Q: The target is a pyridoxamine 5-phosphate oxidase-related FMN-binding protein from Bacillota, with this sequence: MELKEYFASVKGTGILSTADDKGVVNAAVYASPHCLEDGLVAFIMRPRKTHENIILNPSACFLFIEAGKMEGKRIYLTKVKEEKNSELLFSLRRHCKQDESERKEDLYLVFFKVDKVRNLVGDQEV

The starting binder is a nanobody of 121 residues: QWQLVESGGGLVQAGGSLRLSCTASGFTSSVGVRGWYRQTAGNEREWVAWIYPGGQTVYADSVKGRFTISRDNAKNTVYLQMNSLKPEDTAVYYCAAHVVDRDTREHYEYWGQGTPVTVSS

A model of the two together, with the target as the first chain:
């Protein structure tokens, strides 16, 4: 099952793990990524710890736990580019919870190449 | 704050090489990623390569194996060595930096003015 179909049909909890240039790690809750036609995946990020880390270190891991069970995916990512306050970003956001009226901070659509996908448990690459 | 100045663009025959340079001046205590974009007429800027503070490099698929990004920290300079150039590499090349001010935690993007590269067949 391709990632686009998987995240469209499977509900769960996602955690995006990042590190700065000194290897200091951070983990934050993120919604499932937007899967794009060129094989990239994208996350919308506020200018907080996750985004600061990915500016300094392109490596990330998205850990996804399926609702109600110990199954899911670990998705290893490398940042390739980002867009600040882009038209695409806001078109993707309209179906998500958001508080645009109360916030003036920049938003970033961060694009990642998928390096590998593994099951949540075990070492089997998918 | 940061000023980025590109150099090294010009006209070159297909199969040839050019080396672009980007020297940063101003505040040099900030940390961030540095790299290159390029733009053809009528299109959006397209990412080419990044070099991260730890030395890791990342390339667009279209240039991987032909272009090499590197840096000289003593000169605050980032280089793009472009080999095996093709006519489709013709573009204005922009130096870019995305930095974090460690004191304020604010993010800044800096861009150079661009240096044209023309690859003739």
């Amino acid at each position: 099952m391709e990632l686009k179909e998987y995240f469209a049909s499977v509900k769960g909890t996602g955690i995006l793990s990042t590190a700065d240039d000194k290897g200091v790690v951070n983990a934050a809750v993120y919604a499932s990524p937007h899967c794009l036609e060129d094989g990239l995946v994208a996350f919308i990020m506020r200018p907080r710890k996750t985004h600061e880390n990915i500016i300094l270190n392109p490596s990330a891991c998205f850990l996804f736990i399926e609702a109600g069970k110990m199954e899911g995916k670990r998705i290893y990512l490398t940042k390739v580019k980002e867009e600040k306050n882009s038209e695409l970003l806001f078109s993707l956001r309209r179906h998500c919870k958001q508080d645009e009226s109360e916030r003036k901070e920049d938003l970033y659509l961060v694009f990642f190449k998928v390096d590998k996908v593994r099951n949540l448990v075990g070492d089997q690459e998918v | 704050q940061w000023q980025l100045v590109e150099s090294g663009g010009g006209l070159v025959q297909a199969g040839g090489s050019l080396r672009l340079s980007c020297t940063a001046s101003g505040f040099t205590s900030s940390v961030g990623v540095r790299g290159w974009y390029r733009q053809t007429a009528g299109n959006e800027r397209e990412w080419v390569a990044w070099i991260y503070p730890g030395g890791q490099t990342v390339y667009a698929d279209s240039v991987k194996g032909r272009f090499t990004i590197s840096r000289d920290n003593a000169k605050n300079t980032v280089y793009l060595q472009m080999n095996s150039l093709k006519p489709e590499d013709t573009a204005v090349y922009y130096c870019a930096a995305h930095v974090v001010d460690r004191d304020t935690r604010e993010h800044y993007e800096y861009w150079g003015q661009g240096t044209p590269v023309t690859v003739s067949s």

Where do they meet?

A: The binder's three CDR loops gather around a helical stretch of the target that includes H51, E52, I55 and L56, along with loop residues D21, N57 and P58. Its framework reaches a target strand at V80. All structures and binding effects here are computed, and none has been checked by experiment. Each mutant is built on and compared with the reference, the best design so far.

Q: Binder P53 in CDR2 rests against target D21 and L56. Does P to W at position 53 weaken the hold?

A: Yes, the predicted hold is reduced. The mutant cannot be placed reliably, so its contacts are unknown. The large indole may not fit, or the loop may need proline's rigidity.

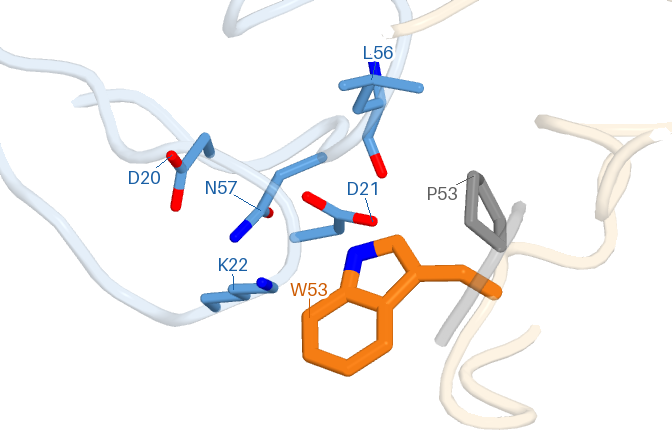
P to W at position 53, with the old side chain gray, the new one orange, and target residues including D21, K22 and L56 blue. Each close-up shows one of several predicted models, with close polar atoms joined by dashes; a bond that most other predictions lack is treated as absent in the text.

Q: Is P to G at position 53, removing the ring that meets target D21 and L56, an upgrade?

A: No, it is a predicted downgrade, again with an uncertain pose. Glycine adds no bulk, so losing proline's shape and backbone restraint may explain both results.

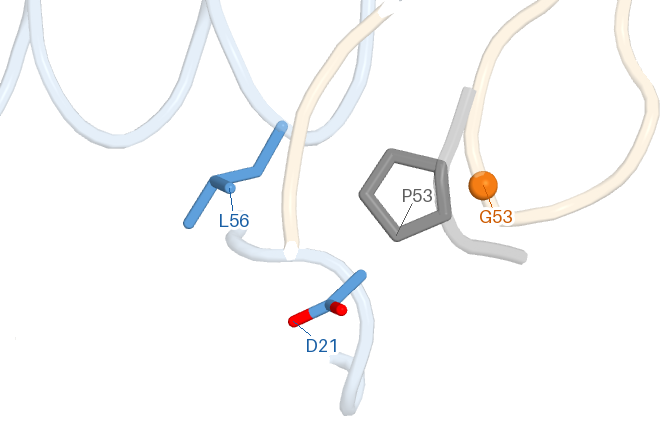
P to G at position 53, beside target D21 and L56.

Q: Binder V31 in CDR1 leans on target L56. What is the net effect of V to T at position 31?

A: Essentially no net effect on binding is predicted, and the reference stays. Threonine only grazes target D21 and L56, suggesting that valine's hydrophobic contact matters little.

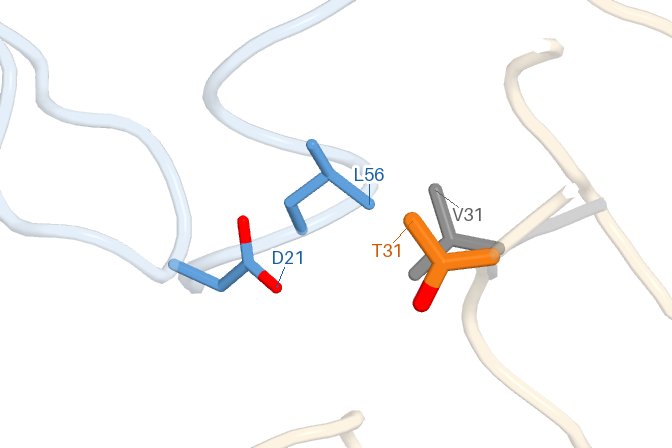
V to T at position 31, near target D21 and L56.

Q: Binder R105 in CDR3 touches target E52 but lies near the similarly charged K49. Does R to N at position 105 loosen the grip?

A: Yes, the modelled grip is weaker. No dependable pose emerges to explain it. Arginine's reach and charge near the target's acidic E52 may outweigh any repulsion from K49.

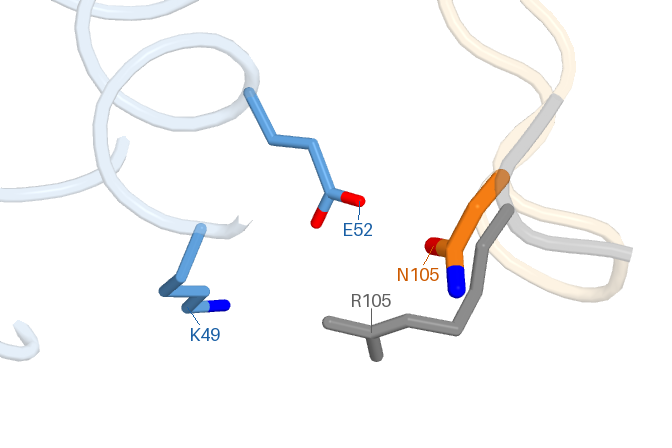
R to N at position 105, with target K49 and E52.

Q: Is P to L at position 53, where proline contacts target D21 and L56, an upgrade over the reference?

A: No, predicted binding goes down, and the arrangement is unresolved. Hydrophobic character alone apparently cannot stand in for proline.

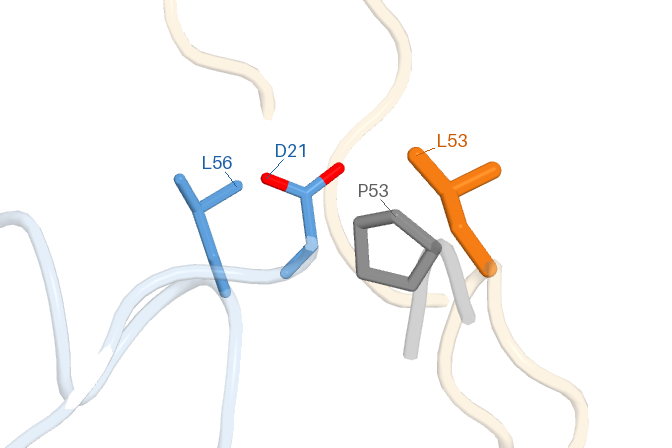
P to L at position 53, next to target D21 and L56.

Q: Binder G32 in CDR1 just brushes target L56. What does G to W at position 32 do overall?

A: It gives a net loss in computed binding. The new contacts are uncertain, but a large ring could crowd the target helix or distort the binder loop.

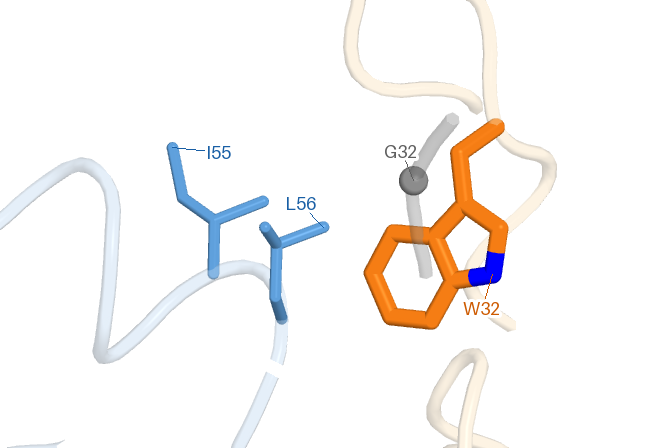
G to W at position 32, alongside target I55 and L56.

Q: Binder Y52 in CDR2 lies against target I55, L56, N57 and P58. Does Y to F at position 52 reduce the hold?

A: No, the predicted hold becomes firmer, and this mutant becomes the reference. Phenylalanine keeps those contacts and adds target K79, while binder W50 gains a hydrogen bond to the backbone of target V80. Removing the hydroxyl probably lets the ring settle better on this largely nonpolar patch.

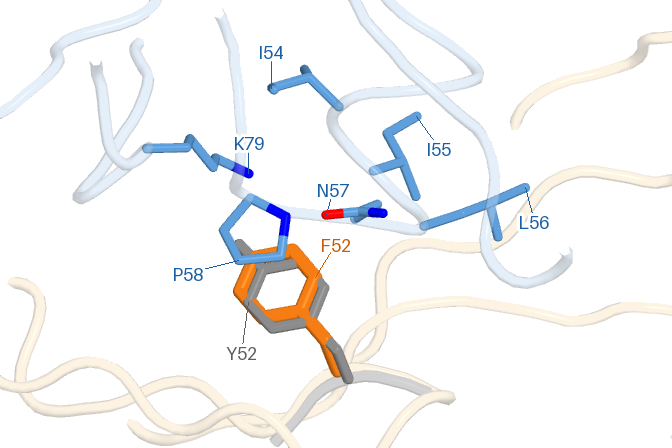
Y to F at position 52, among target I55, L56, N57, P58 and K79.

Q: In this reference, binder V100 in CDR3 touches target E52 and L56. Is V to W at position 100 an upgrade?

A: No, it is a large predicted downgrade. There is no trustworthy pose to inspect, though tryptophan may simply be too big for the space beside the helix.

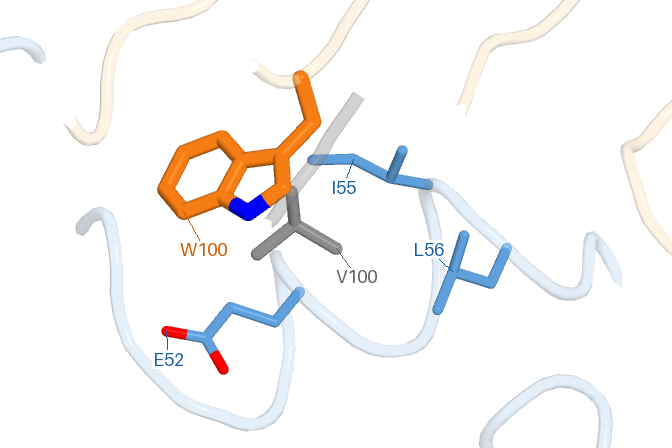
V to W at position 100, with target E52, I55 and L56.

Q: Binder V33 in CDR1 makes only slight contact with target I55. What is the net effect of V to S at position 33?

A: A net gain in predicted binding, so serine joins F52 in the reference. It hydrogen bonds to the backbone of target I55, which valine's side chain cannot do, and that likely helps anchor the loop. Binder W47 also gains a hydrogen bond to the target's V80 backbone, and binder H98 now presses against target E82.

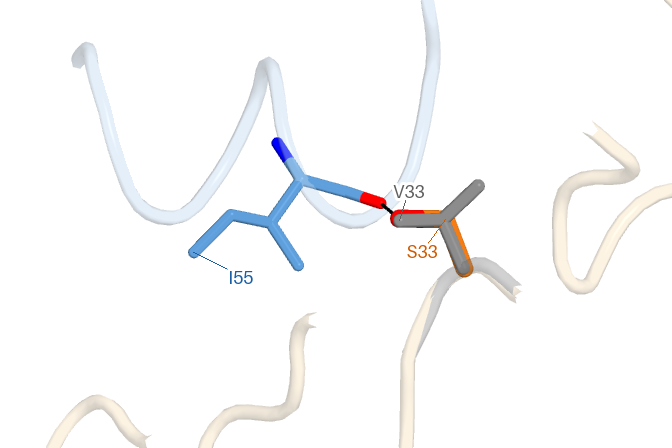
V to S at position 33, beside target I55.

Q: Binder V100 now rests on target E52. Does V to A at position 100 weaken the hold?

A: No, the modelled hold is about the same, and valine stays. Alanine still touches target E52, binder R102 gains a salt bridge to that residue, and the backbone of binder H107 hydrogen bonds to target Y108. This position seems to tolerate shrinking much better than enlargement.

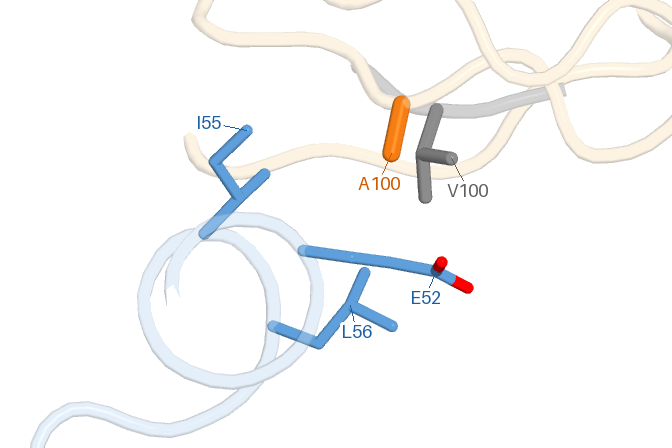
V to A at position 100, near target E52, I55 and L56.

Q: Binder W50 in CDR2 hydrogen bonds to the backbone of target V80. Is W to L at position 50 an improvement?

A: No, predicted binding is far worse. Leucine has no side-chain donor and scarcely reaches target V80, and the bond from binder S33 to target I55 disappears too. The indole probably helps seat the binder across both strand and helix.

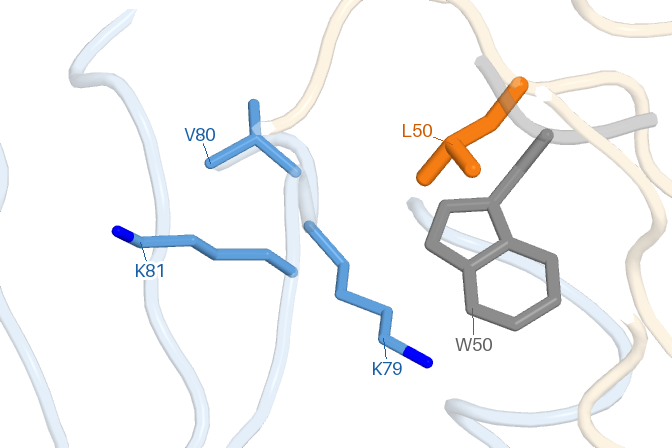
W to L at position 50, by target K79, V80 and K81.

Q: Binder G32 now skims target I55 and L56. What is the overall effect of G to Q at position 32?

A: A large net loss in computed binding. Glutamine hardly meets target L56, while binder W50 loses its bond to target V80 and binder F52 loses contact with target K79. Together with the tryptophan result, this suggests that the loop needs glycine's small size or backbone freedom.

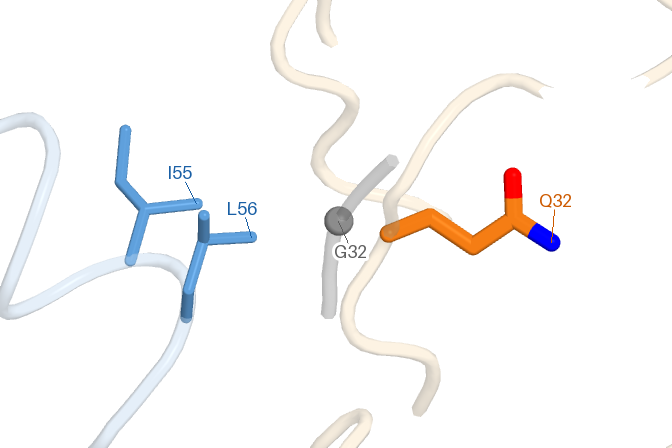
G to Q at position 32, with target I55 and L56.

Q: Binder H98 in CDR3 contacts target I55 and E82, hydrogen bonding to the latter. Does H to N at position 98 reduce the hold?

A: No, the hold is predicted to be firmer, and the replacement enters the reference. Asparagine touches both residues without that hydrogen bond. Binder S33 gains a backbone-to-backbone bond with target I55, and the backbone of binder H107 bonds to target Y108, though binder V58 loses contact with target V80. The smaller side chain may let the neighbouring loops settle more closely.

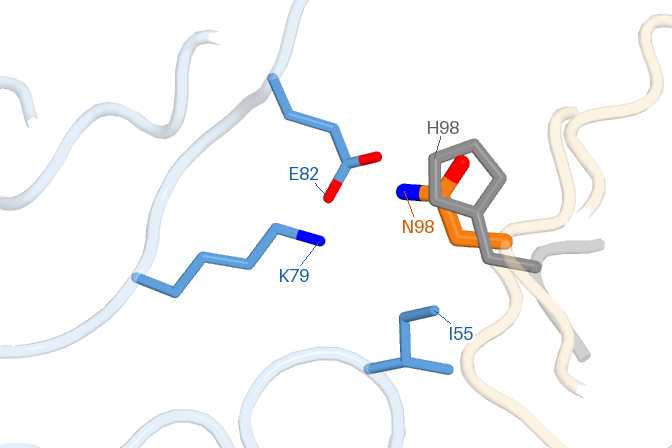
H to N at position 98, near target I55, K79 and E82.

Q: Binder S33 now bonds to the backbone of target I55 through both its side chain and its backbone. Is S to P at position 33 an upgrade?

A: No, it is a steep predicted downgrade. Proline touches target I55 but has neither a hydroxyl nor a backbone NH, which likely explains why both bonds vanish. Binder V58 and N98 also lose their packing against target P58 and E82, respectively. Binder E44 no longer sits near the like charge of target E83, but that apparently cannot compensate.

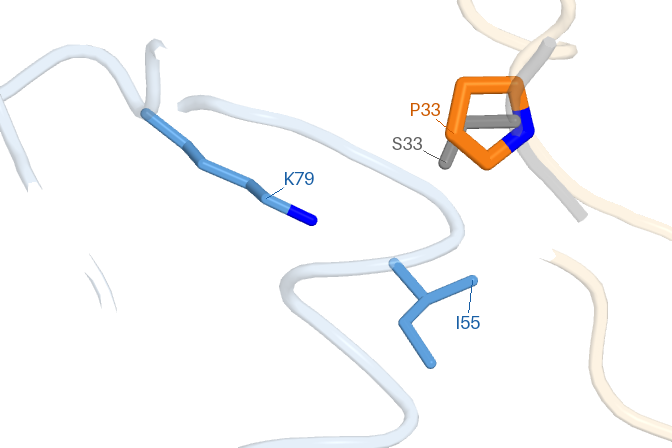
S to P at position 33, with target I55 and K79.

Q: Binder P53 still sits against target D21 and L56. What is the net effect of P to I at position 53?

A: A large net loss in modelled binding. Isoleucine keeps target D21 but loses L56. The backbone-to-backbone bond between binder S33 and target I55 goes, as does the bond from binder W50 to target V80. Binder N98 gains a bond to target K79 and binder V100 meets target I55, suggesting that the interface shifts when proline no longer shapes CDR2.

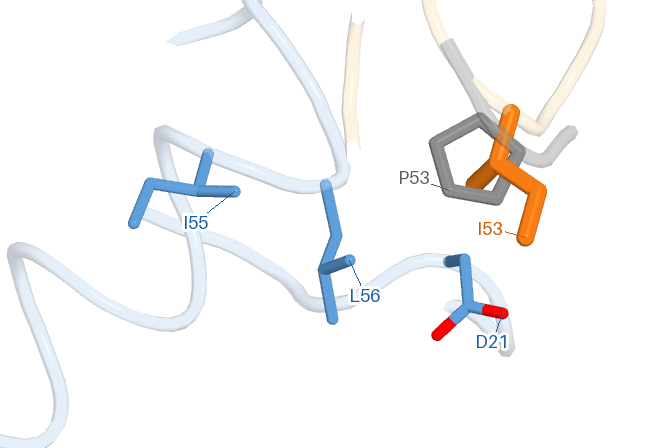
P to I at position 53, beside target D21, I55 and L56.

Q: Does S to D at position 33, replacing the serine bonded to the target's I55 backbone, loosen the grip?

A: No, the predicted grip is about unchanged, so serine stays. Aspartate lies against target I55, keeps the backbone-to-backbone bond and forms a salt bridge with target K79, while binder Y37 bonds to the backbone of target E82. However, serine's side-chain bond is gone, aspartate sits near that acidic E82, and binder H107 loses its contact with target I55 and its bond to Y108. The gains and losses plausibly cancel.

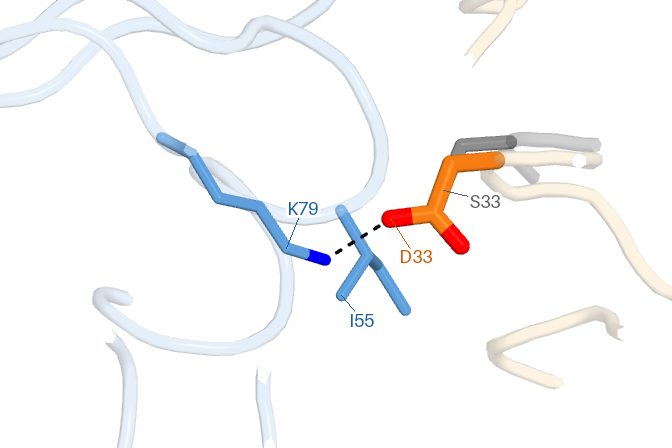
S to D at position 33, near target I55 and K79.

Q: Which design comes out best overall?

A: The one carrying Y to F at position 52, V to S at position 33 and H to N at position 98. Its predicted binding is far better than the starting binder's, and its interface is modelled with confidence. Its sequence is: QWQLVESGGGLVQAGGSLRLSCTASGFTSSVGSRGWYRQTAGNEREWVAWIFPGGQTVYADSVKGRFTISRDNAKNTVYLQMNSLKPEDTAVYYCAANVVDRDTREHYEYWGQGTPVTVSS

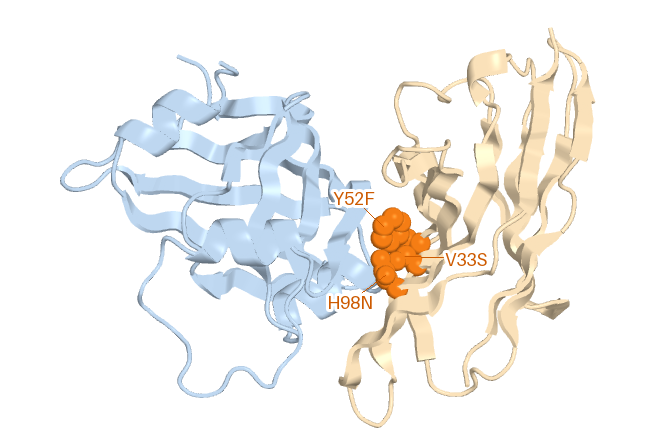
The whole final complex, with the target pale blue, the binder pale orange, and the replaced side chains S33, F52 and N98 as orange spheres.

Q: What does this target want from a binder?

A: The predictions favor a close fit around target I55 to P58, supported by hydrogen bonds to the target's backbone. On the binder, that means phenylalanine at 52 to cover the patch and tryptophan at 50 to bond to target V80, as framework W47 also does. Position 33 suits a small polar residue with a free backbone NH, either serine or aspartate, and position 98 suits the compact asparagine. In CDR3, the predictions favor keeping R105, which forms a salt bridge with target E52 in the final design. Binder H107 lies broadly against the helix, although no replacement tests its importance.

They also favor keeping binder G32 and P53, probably for loop shape. Threonine at 31 and alanine at 100 are tolerated without clear benefit. The changes to avoid are added bulk at 32 or 100, proline at 33 and leucine at 50. A new contact is expected to offer little if it costs the hydrogen bonds to the backbone of target I55 and V80.